Variants of a minibinder against a Pseudonocardia anti-sigma factor antagonist

The target is an anti-sigma factor antagonist from Pseudonocardia.

Target sequence: MSVLSSPASRGPSRPGGLDTSLTRPAPGVHVLVVDGEVDTLTAPTLGEALGALLEQEPTDAVAAVDLDGVGFLASSGLAVLIRAAHRAEAQGRALHLLGGSRAVTRPLEVTGSDRLFTLLPGLDELLGRVHGDRSTGRVRRPD

Starting binder sequence: SRKTYTVTAETDKNGKVTVTLTSDDETVTGTIPADQLELFRKKGKKEVFVFFEFEDKDGNVLMLGSLRSIKDGIVSMVYLDDDEPSDATFRV

Modelled complex:
């Protein structure tokens, strides 16, 4: 319960557990870090965490879900992500998805639900995008 | 292992479609609201995405469905069982 990571546990000794952590890697940027497996048993936990992410103020804050630690994403988990995407859209926000192995990207592609999200390779790309938005008028070409 | 589902659908008087997937040992249902189906028919998959959850009798979400097309009253969809996709059609 109080274990944030699973340094000694891997493979069959971790039967579908899920850990979530809501982080703020930069001002106005909130990232839900997800680690483990998302199935029928754990999908409600993910749903609650996504709710908490989307409740963060201010409403123009960047919201993202880091899926690099997700080893399995069942249909129930994808359904929860889709509901969160719709909720974000109702708020006028994009929901960013960061990283993810084929275990995550394949269900998104097969269903076409990848189109509901802003997909980025990782946190660095998200932060670079946020920095670029805040730094306008950058000249990249000298005369 | 891999299951095979029989796909059936019923449309009620208000245009709501109930899709049923039946196998040897389970039955799940999903619904498509009439307004979502009509919007999809008018605008197509490039502008409108329709996803619906298949639930068992206890309300557990077991599969996710996604509409691909509708033509001449025939709907094409994909459904995802865990991580395995399948294609199906049904009449509306």
């Amino acid at each position: 319960m109080s274990v944030l990571s699973s340094p000694a546990s891997r493979g069959p000794s971790r039967p579908g557990g899920l850990d979530t952590s809501l982080t703020r890697p930069a001002p106005g940027v909130h990232v839900l870090v997800v680690d483990g497996e998302v199935d029928t048993l754990t999908a409600p936990t993910l749903g609650e965490a996504l709710g908490a992410l989307l409740e963060q103020e201010p409403t123009d804050a960047v919201a993202a879900v880091d899926l690099d630690g997700v080893g399995f994403l069942a249909s129930s988990g994808l359904a929860v992500l889709i509901r969160a995407a719709h909720r974000a859209e109702a708020q006028g926000r994009a929901l960013h998805l960061l990283g993810g192995s084929r275990a995550v990207t394949r269900p998104l592609e097969v269903t076409g639900s990848d189109r509901l999200f802003t997909l980025l390779p990782g946190l660095d790309e998200l932060l670079g995008r946020v920095h670029g938005d805040r730094s306008t008028g950058r000249v990249r070409r000298p005369d | 292992s891999r299951k095979t589902y029989t796909v059936t659908a019923e449309t009620d008087k208000n245009g709501k479609v109930t899709v049923t997937l039946t196998s040897d040992d389970e039955t799940v249902t999903g619904t498509i609201p009439a307004d979502q189906l009509e919007l999809f028919r008018k605008k197509g998959k490039k502008e409108v995405f329709v996803f619906f959850e298949f639930e068992d009798k206890d309300g557990n979400v077991l599969m996710l469905g996604s509409l691909r097309s509708i033509k001449d009253g025939i709907v094409s969809m994909v459904y995802l069982d865990d991580d395995e996709p399948s294609d199906a059609t049904f009449r509306v």

All structures and effects described here come from computation, not from experiment.

The first mutant makes the swap D81H in the starting binder, which serves as the parent (the best design so far). D81 lies on strand 6 and only grazes target S75. With D81H, the binder is predicted to hold the target far more firmly. H81 also just grazes that serine, but binder L62 and D82 gain backbone hydrogen bonds with it and binder L80 packs against it, while D82 leaves target F72. The benefit therefore seems indirect, perhaps a better seating of the neighbouring chain. This mutant becomes the parent.

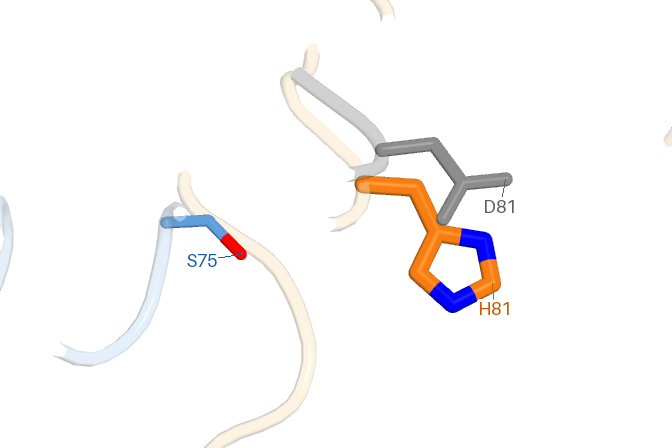
D81H beside target S75, with the old side chain gray, the new one orange and the target blue. These views use one predicted model apiece and draw its polar contacts as dashes; only those that persist from model to model count as bonds in the text.

Next come F49W, S66Y and D82S. In the parent, loop residue F49 rests on target R115, S66 on strand 5 hydrogen-bonds to the backbone of target T111, and loop residue D82 bonds to target S75. These swaps are expected to render the binder far less potent at binding. No reliable bound arrangement emerges, so crowding by the larger rings is only a guess.

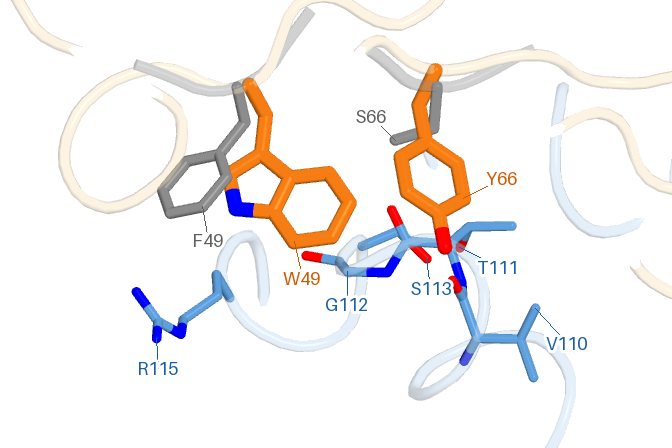
F49W and S66Y overlaid on the parent's pose, near target T111 and R115.

K46M and L80R alter a loop lysine that brushes target R115 and a strand 6 leucine that lies against target S75, P107 and T111. One would expect this mutant to bind far more weakly than the parent. It cannot be placed on the target with confidence. A charged arginine may suit the leucine's snug site poorly, though K46M could contribute.

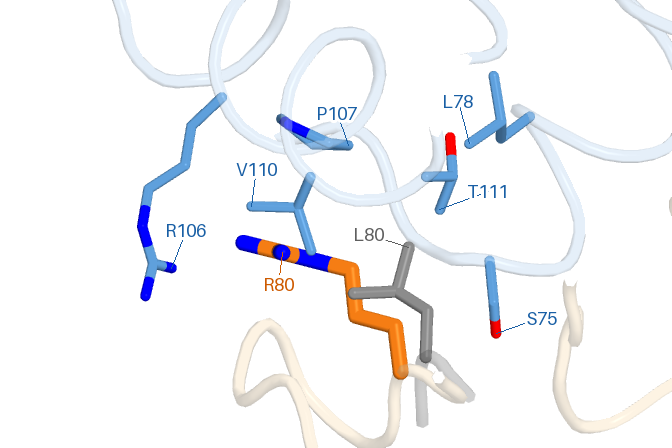
L80R overlaid on the parent's pose, near target S75, P107 and T111.

Another mutant combines F49E, F51S and L80M. F51, on strand 4, nestles among target I82, T111, G112, S113 and L116, while binder F49 meets target R115 and binder L80 reaches target P107. With these swaps, the predicted hold is far weaker, and the binding geometry is uncertain. Replacing both aromatic rings with polar groups probably removes important hydrophobic packing, which leaves the methionine's own effect unknown.

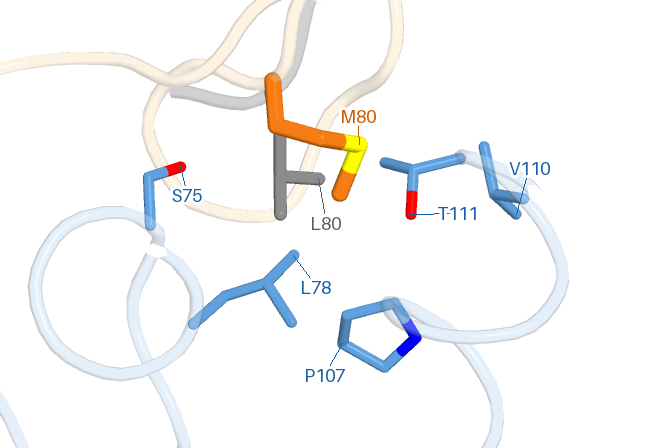
L80M with target S75, L78, P107 and T111.

K46T, E53N and V61L are tried together. E53, on strand 4, packs against target A79 and forms a salt bridge with target R83. In the binder's loops, K46 skims target R115, and V61 skims target T40, S76 and A79. The swaps may, by prediction, make the binder less potent at binding. L61 now packs against target S76 and A79, but N53 loses the salt bridge and binder L80 leaves target P107. Those losses plausibly outweigh the gain.

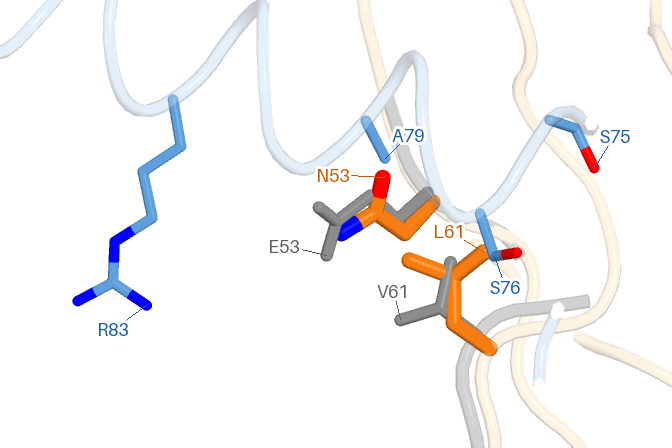
V61L and E53N with target S76, A79 and R83.

F51D, E53I and D83P replace the ring beside target I82, the partner of target R83, and a loop aspartate that touches target F72 and has a backbone hydrogen bond with target R106. One would expect much weaker binding than the parent's. The model offers no trustworthy complex. Burying a charge at position 51 is a likely cost, but any of the swaps could matter.

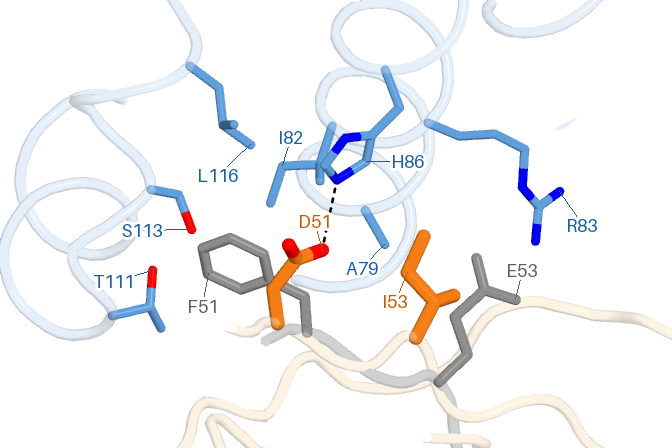
F51D and E53I with target A79, I82, R83 and L116.

E53Q alone exchanges the glutamate paired with target R83 for a neutral residue of similar shape. With E53Q, the modelled binder holds the target less firmly. Q53 still packs against target A79, but a hydrogen bond replaces the salt bridge. This suggests that the negative charge itself helps in this parent.

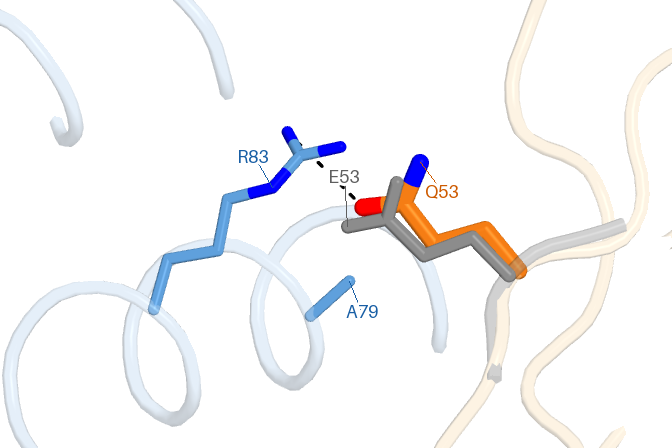
E53Q with target A79 and R83.

F49Q, F51S and S66T change the ring on target R115, the ring between target I82 and L116, and the serine bonded to target T111. They are predicted to leave the binder far less potent at binding. T66 keeps the serine's contacts, Q49 bonds to target S113 and touches target L116, and binder K46 gains a backbone bond with target R115. However, S51 scarcely reaches the target, and binder L80 loses target P107. The added hydrogen bonds apparently cannot replace the lost packing.

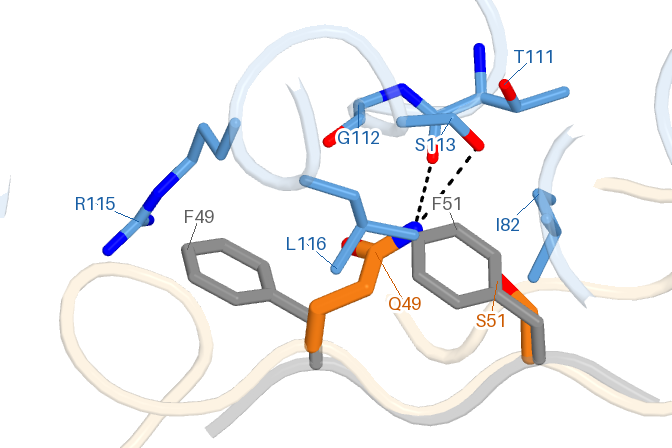
F51S and F49Q with target I82, S113, R115 and L116.

The next mutant carries K45P, F49L and E53N. Loop residue K45 has no steady target contact, F49 leans on target R115, and E53 pairs with target R83. One would expect this mutant to bind more tightly, and it becomes the parent. Binder P45 and K46 gain backbone hydrogen bonds with target R115, and L49 packs against both target R115 and L116. Proline may steady the loop while leucine keeps it hydrophobic. N53 again loses the salt bridge, so the loop swaps probably compensate, though neither is tested alone.

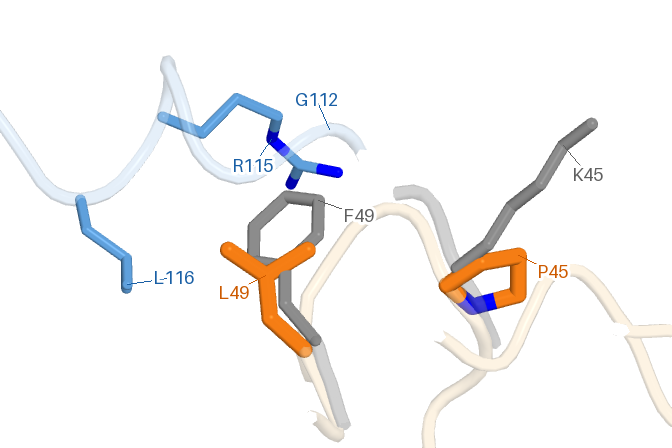
F49L and K45P with target G112, R115 and L116.

F51Y, M63K and L64N follow. F51 occupies its site beside target I82. On strand 5, M63 grazes target S75, and L64 contacts target L78, A79, I82 and T111. With these swaps, the computed hold is far weaker, and no convincing placement is found. The likely difficulty is that polar groups must shed water to sit against a largely nonpolar helix face.

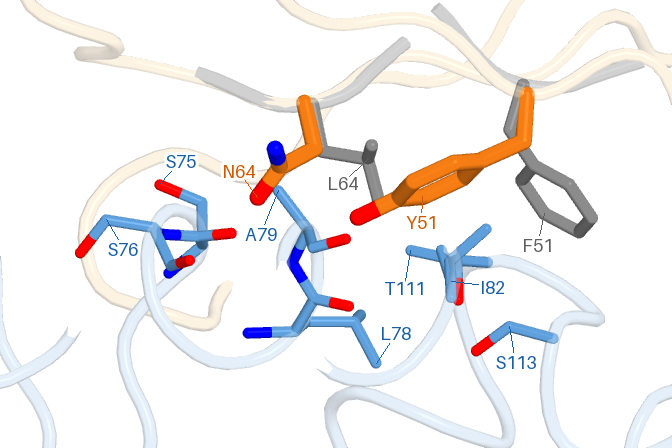
F51Y and L64N overlaid on the parent's pose, near target L78, A79 and I82.

M63I and S66A also fall on strand 5, where M63 lightly touches target S75 and S66 bonds to the backbone of target T111. The pair is predicted to render the binder more potent at binding, and both swaps are carried forward. I63 remains marginal, A66 packs against target T111 without the hydrogen bond, and binder L80 loses target P107. These contacts do not explain the gain, although they suggest that the serine hydroxyl is dispensable.

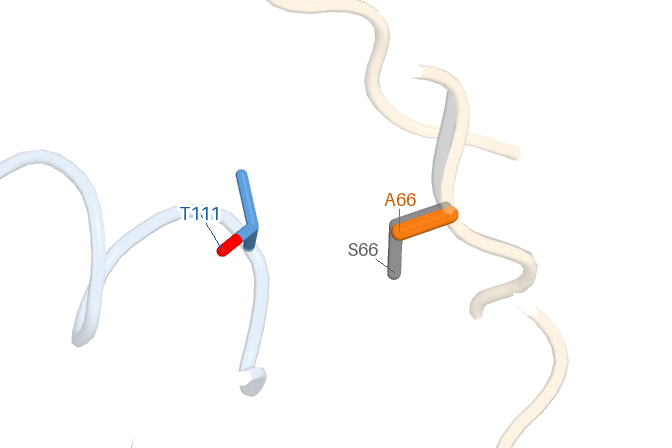
S66A with target T111.

P45V and I63F replace the proline bonded through the backbone to target R115 and the isoleucine skimming target S75. One would expect far weaker binding than the parent's. Both new residues keep those contacts, but the binder shifts. Its L80 regains target P107, while its D83 leaves target F72 and its P85 leaves target R106 and V110. A looser loop or the bulkier ring might cause the movement.

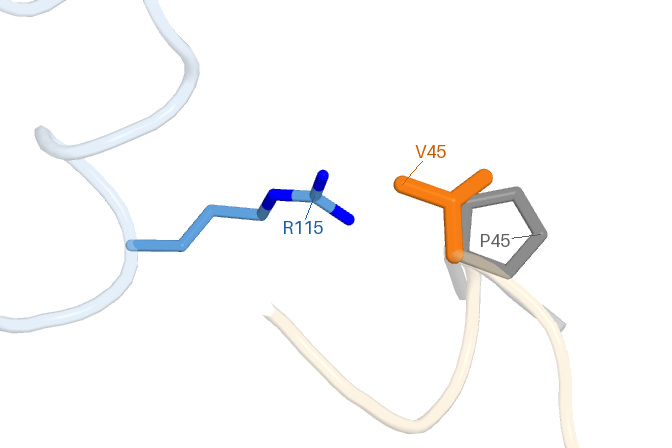
P45V with target R115.

F51D and L80T act on the ring between target I82 and L116 and the leucine against target S75 and T111. With this pair, the binder is predicted to grip far less firmly, and its position is unresolved. Both swaps shrink a hydrophobic side chain and add polarity, which probably weakens packing around target T111.

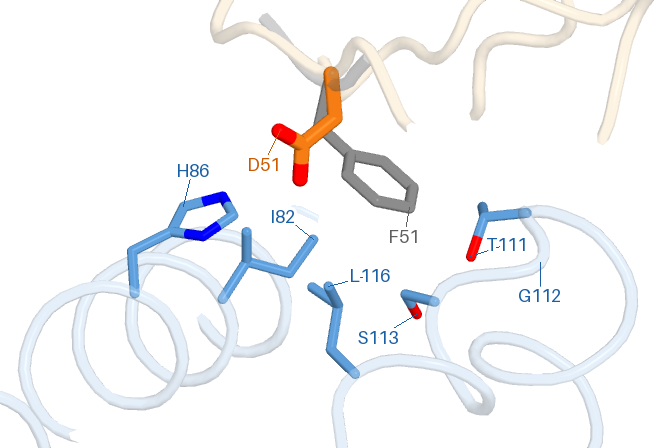
F51D overlaid on the parent's pose, near target I82, T111 and L116.

R68M and D83S change polar residues. R68, on strand 5, hydrogen-bonds to the backbone of target V110, and D83 contacts target F72 and R106. The swaps are expected to make the binder much less potent at binding. No dependable complex is available to show why. Methionine cannot make arginine's side-chain hydrogen bond, which may be part of the cost.

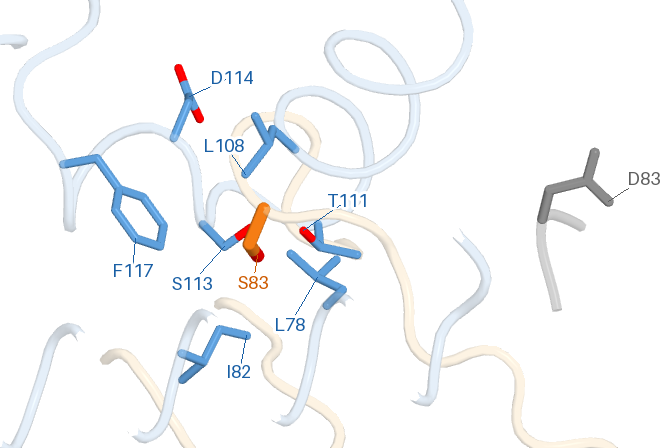
D83S overlaid on the parent's pose, with target L108, T111, D114 and F117 among the residues drawn.

F51A and D82V replace the ring beside target I82 and the aspartate bonded to target S75. One would expect this mutant to bind far more weakly. The binder shifts, leaving A51 just brushing target S75, V82 without a steady contact and L49 off target R115. Alanine is nonpolar but probably too small for the ring's site, though the lost hydrogen bonds at position 82 may matter as much.

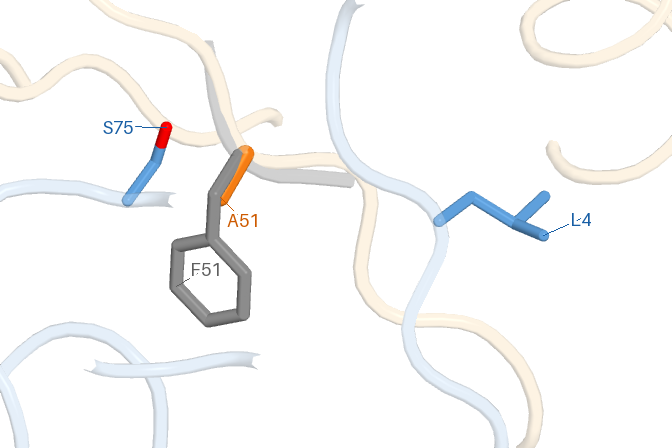
F51A with the parent overlaid on the new pose, alongside target L4 and S75.

R68L and L80T exchange the arginine bonded to target V110 and the leucine lying on target S75 and T111. With these swaps, the modelled hold is far weaker, and no clear binding mode appears. Losing a hydrogen bond together with nonpolar bulk is a plausible cause, but the effects cannot be separated.

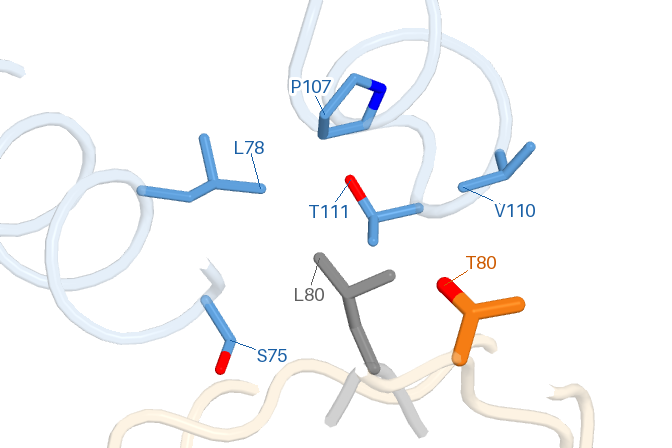
L80T overlaid on the parent's pose, near target S75, V110 and T111.

The best design overall carries K45P, F49L, E53N, M63I, S66A and D81H. It is predicted to bind far more tightly than the start, with a confidently modelled interface.

Final binder sequence: SRKTYTVTAETDKNGKVTVTLTSDDETVTGTIPADQLELFRKKGPKEVLVFFNFEDKDGNVLILGALRSIKDGIVSMVYLHDDEPSDATFRV

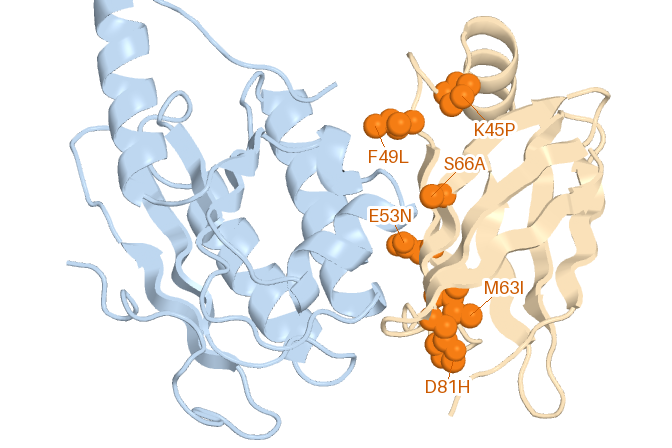
The whole final complex, with the target pale blue, the binder pale orange and side chains that differ from the start as orange spheres.

The predictions favor a hydrophobic centre on the binder's strands: F51 between target I82 and L116, L64 against target L78 and I82, and L80 and a small A66 against target T111. Around it they favor hydrogen bonds involving the backbone, linking binder L62, L80 and D82 to target S75, binder R68 to target V110, binder D83 to target R106, and binder P45 and K46 to target R115. Binder L49 and P85 add nonpolar packing. Histidine at binder position 81 is the only gain isolated by a single swap, whereas P45, L49, I63 and A66 are supported in combination. A glutamate facing target R83 appears helpful but not essential.

The predictions disfavor small or polar replacements for binder F51, polar or charged ones for L64 and L80, and the loss of R68, D82 or D83. Larger rings at binder positions 49, 63 and 66 also accompany poor outcomes. All of these warnings come from combined swaps, with the most repeated evidence favoring phenylalanine at 51 and leucine at 80.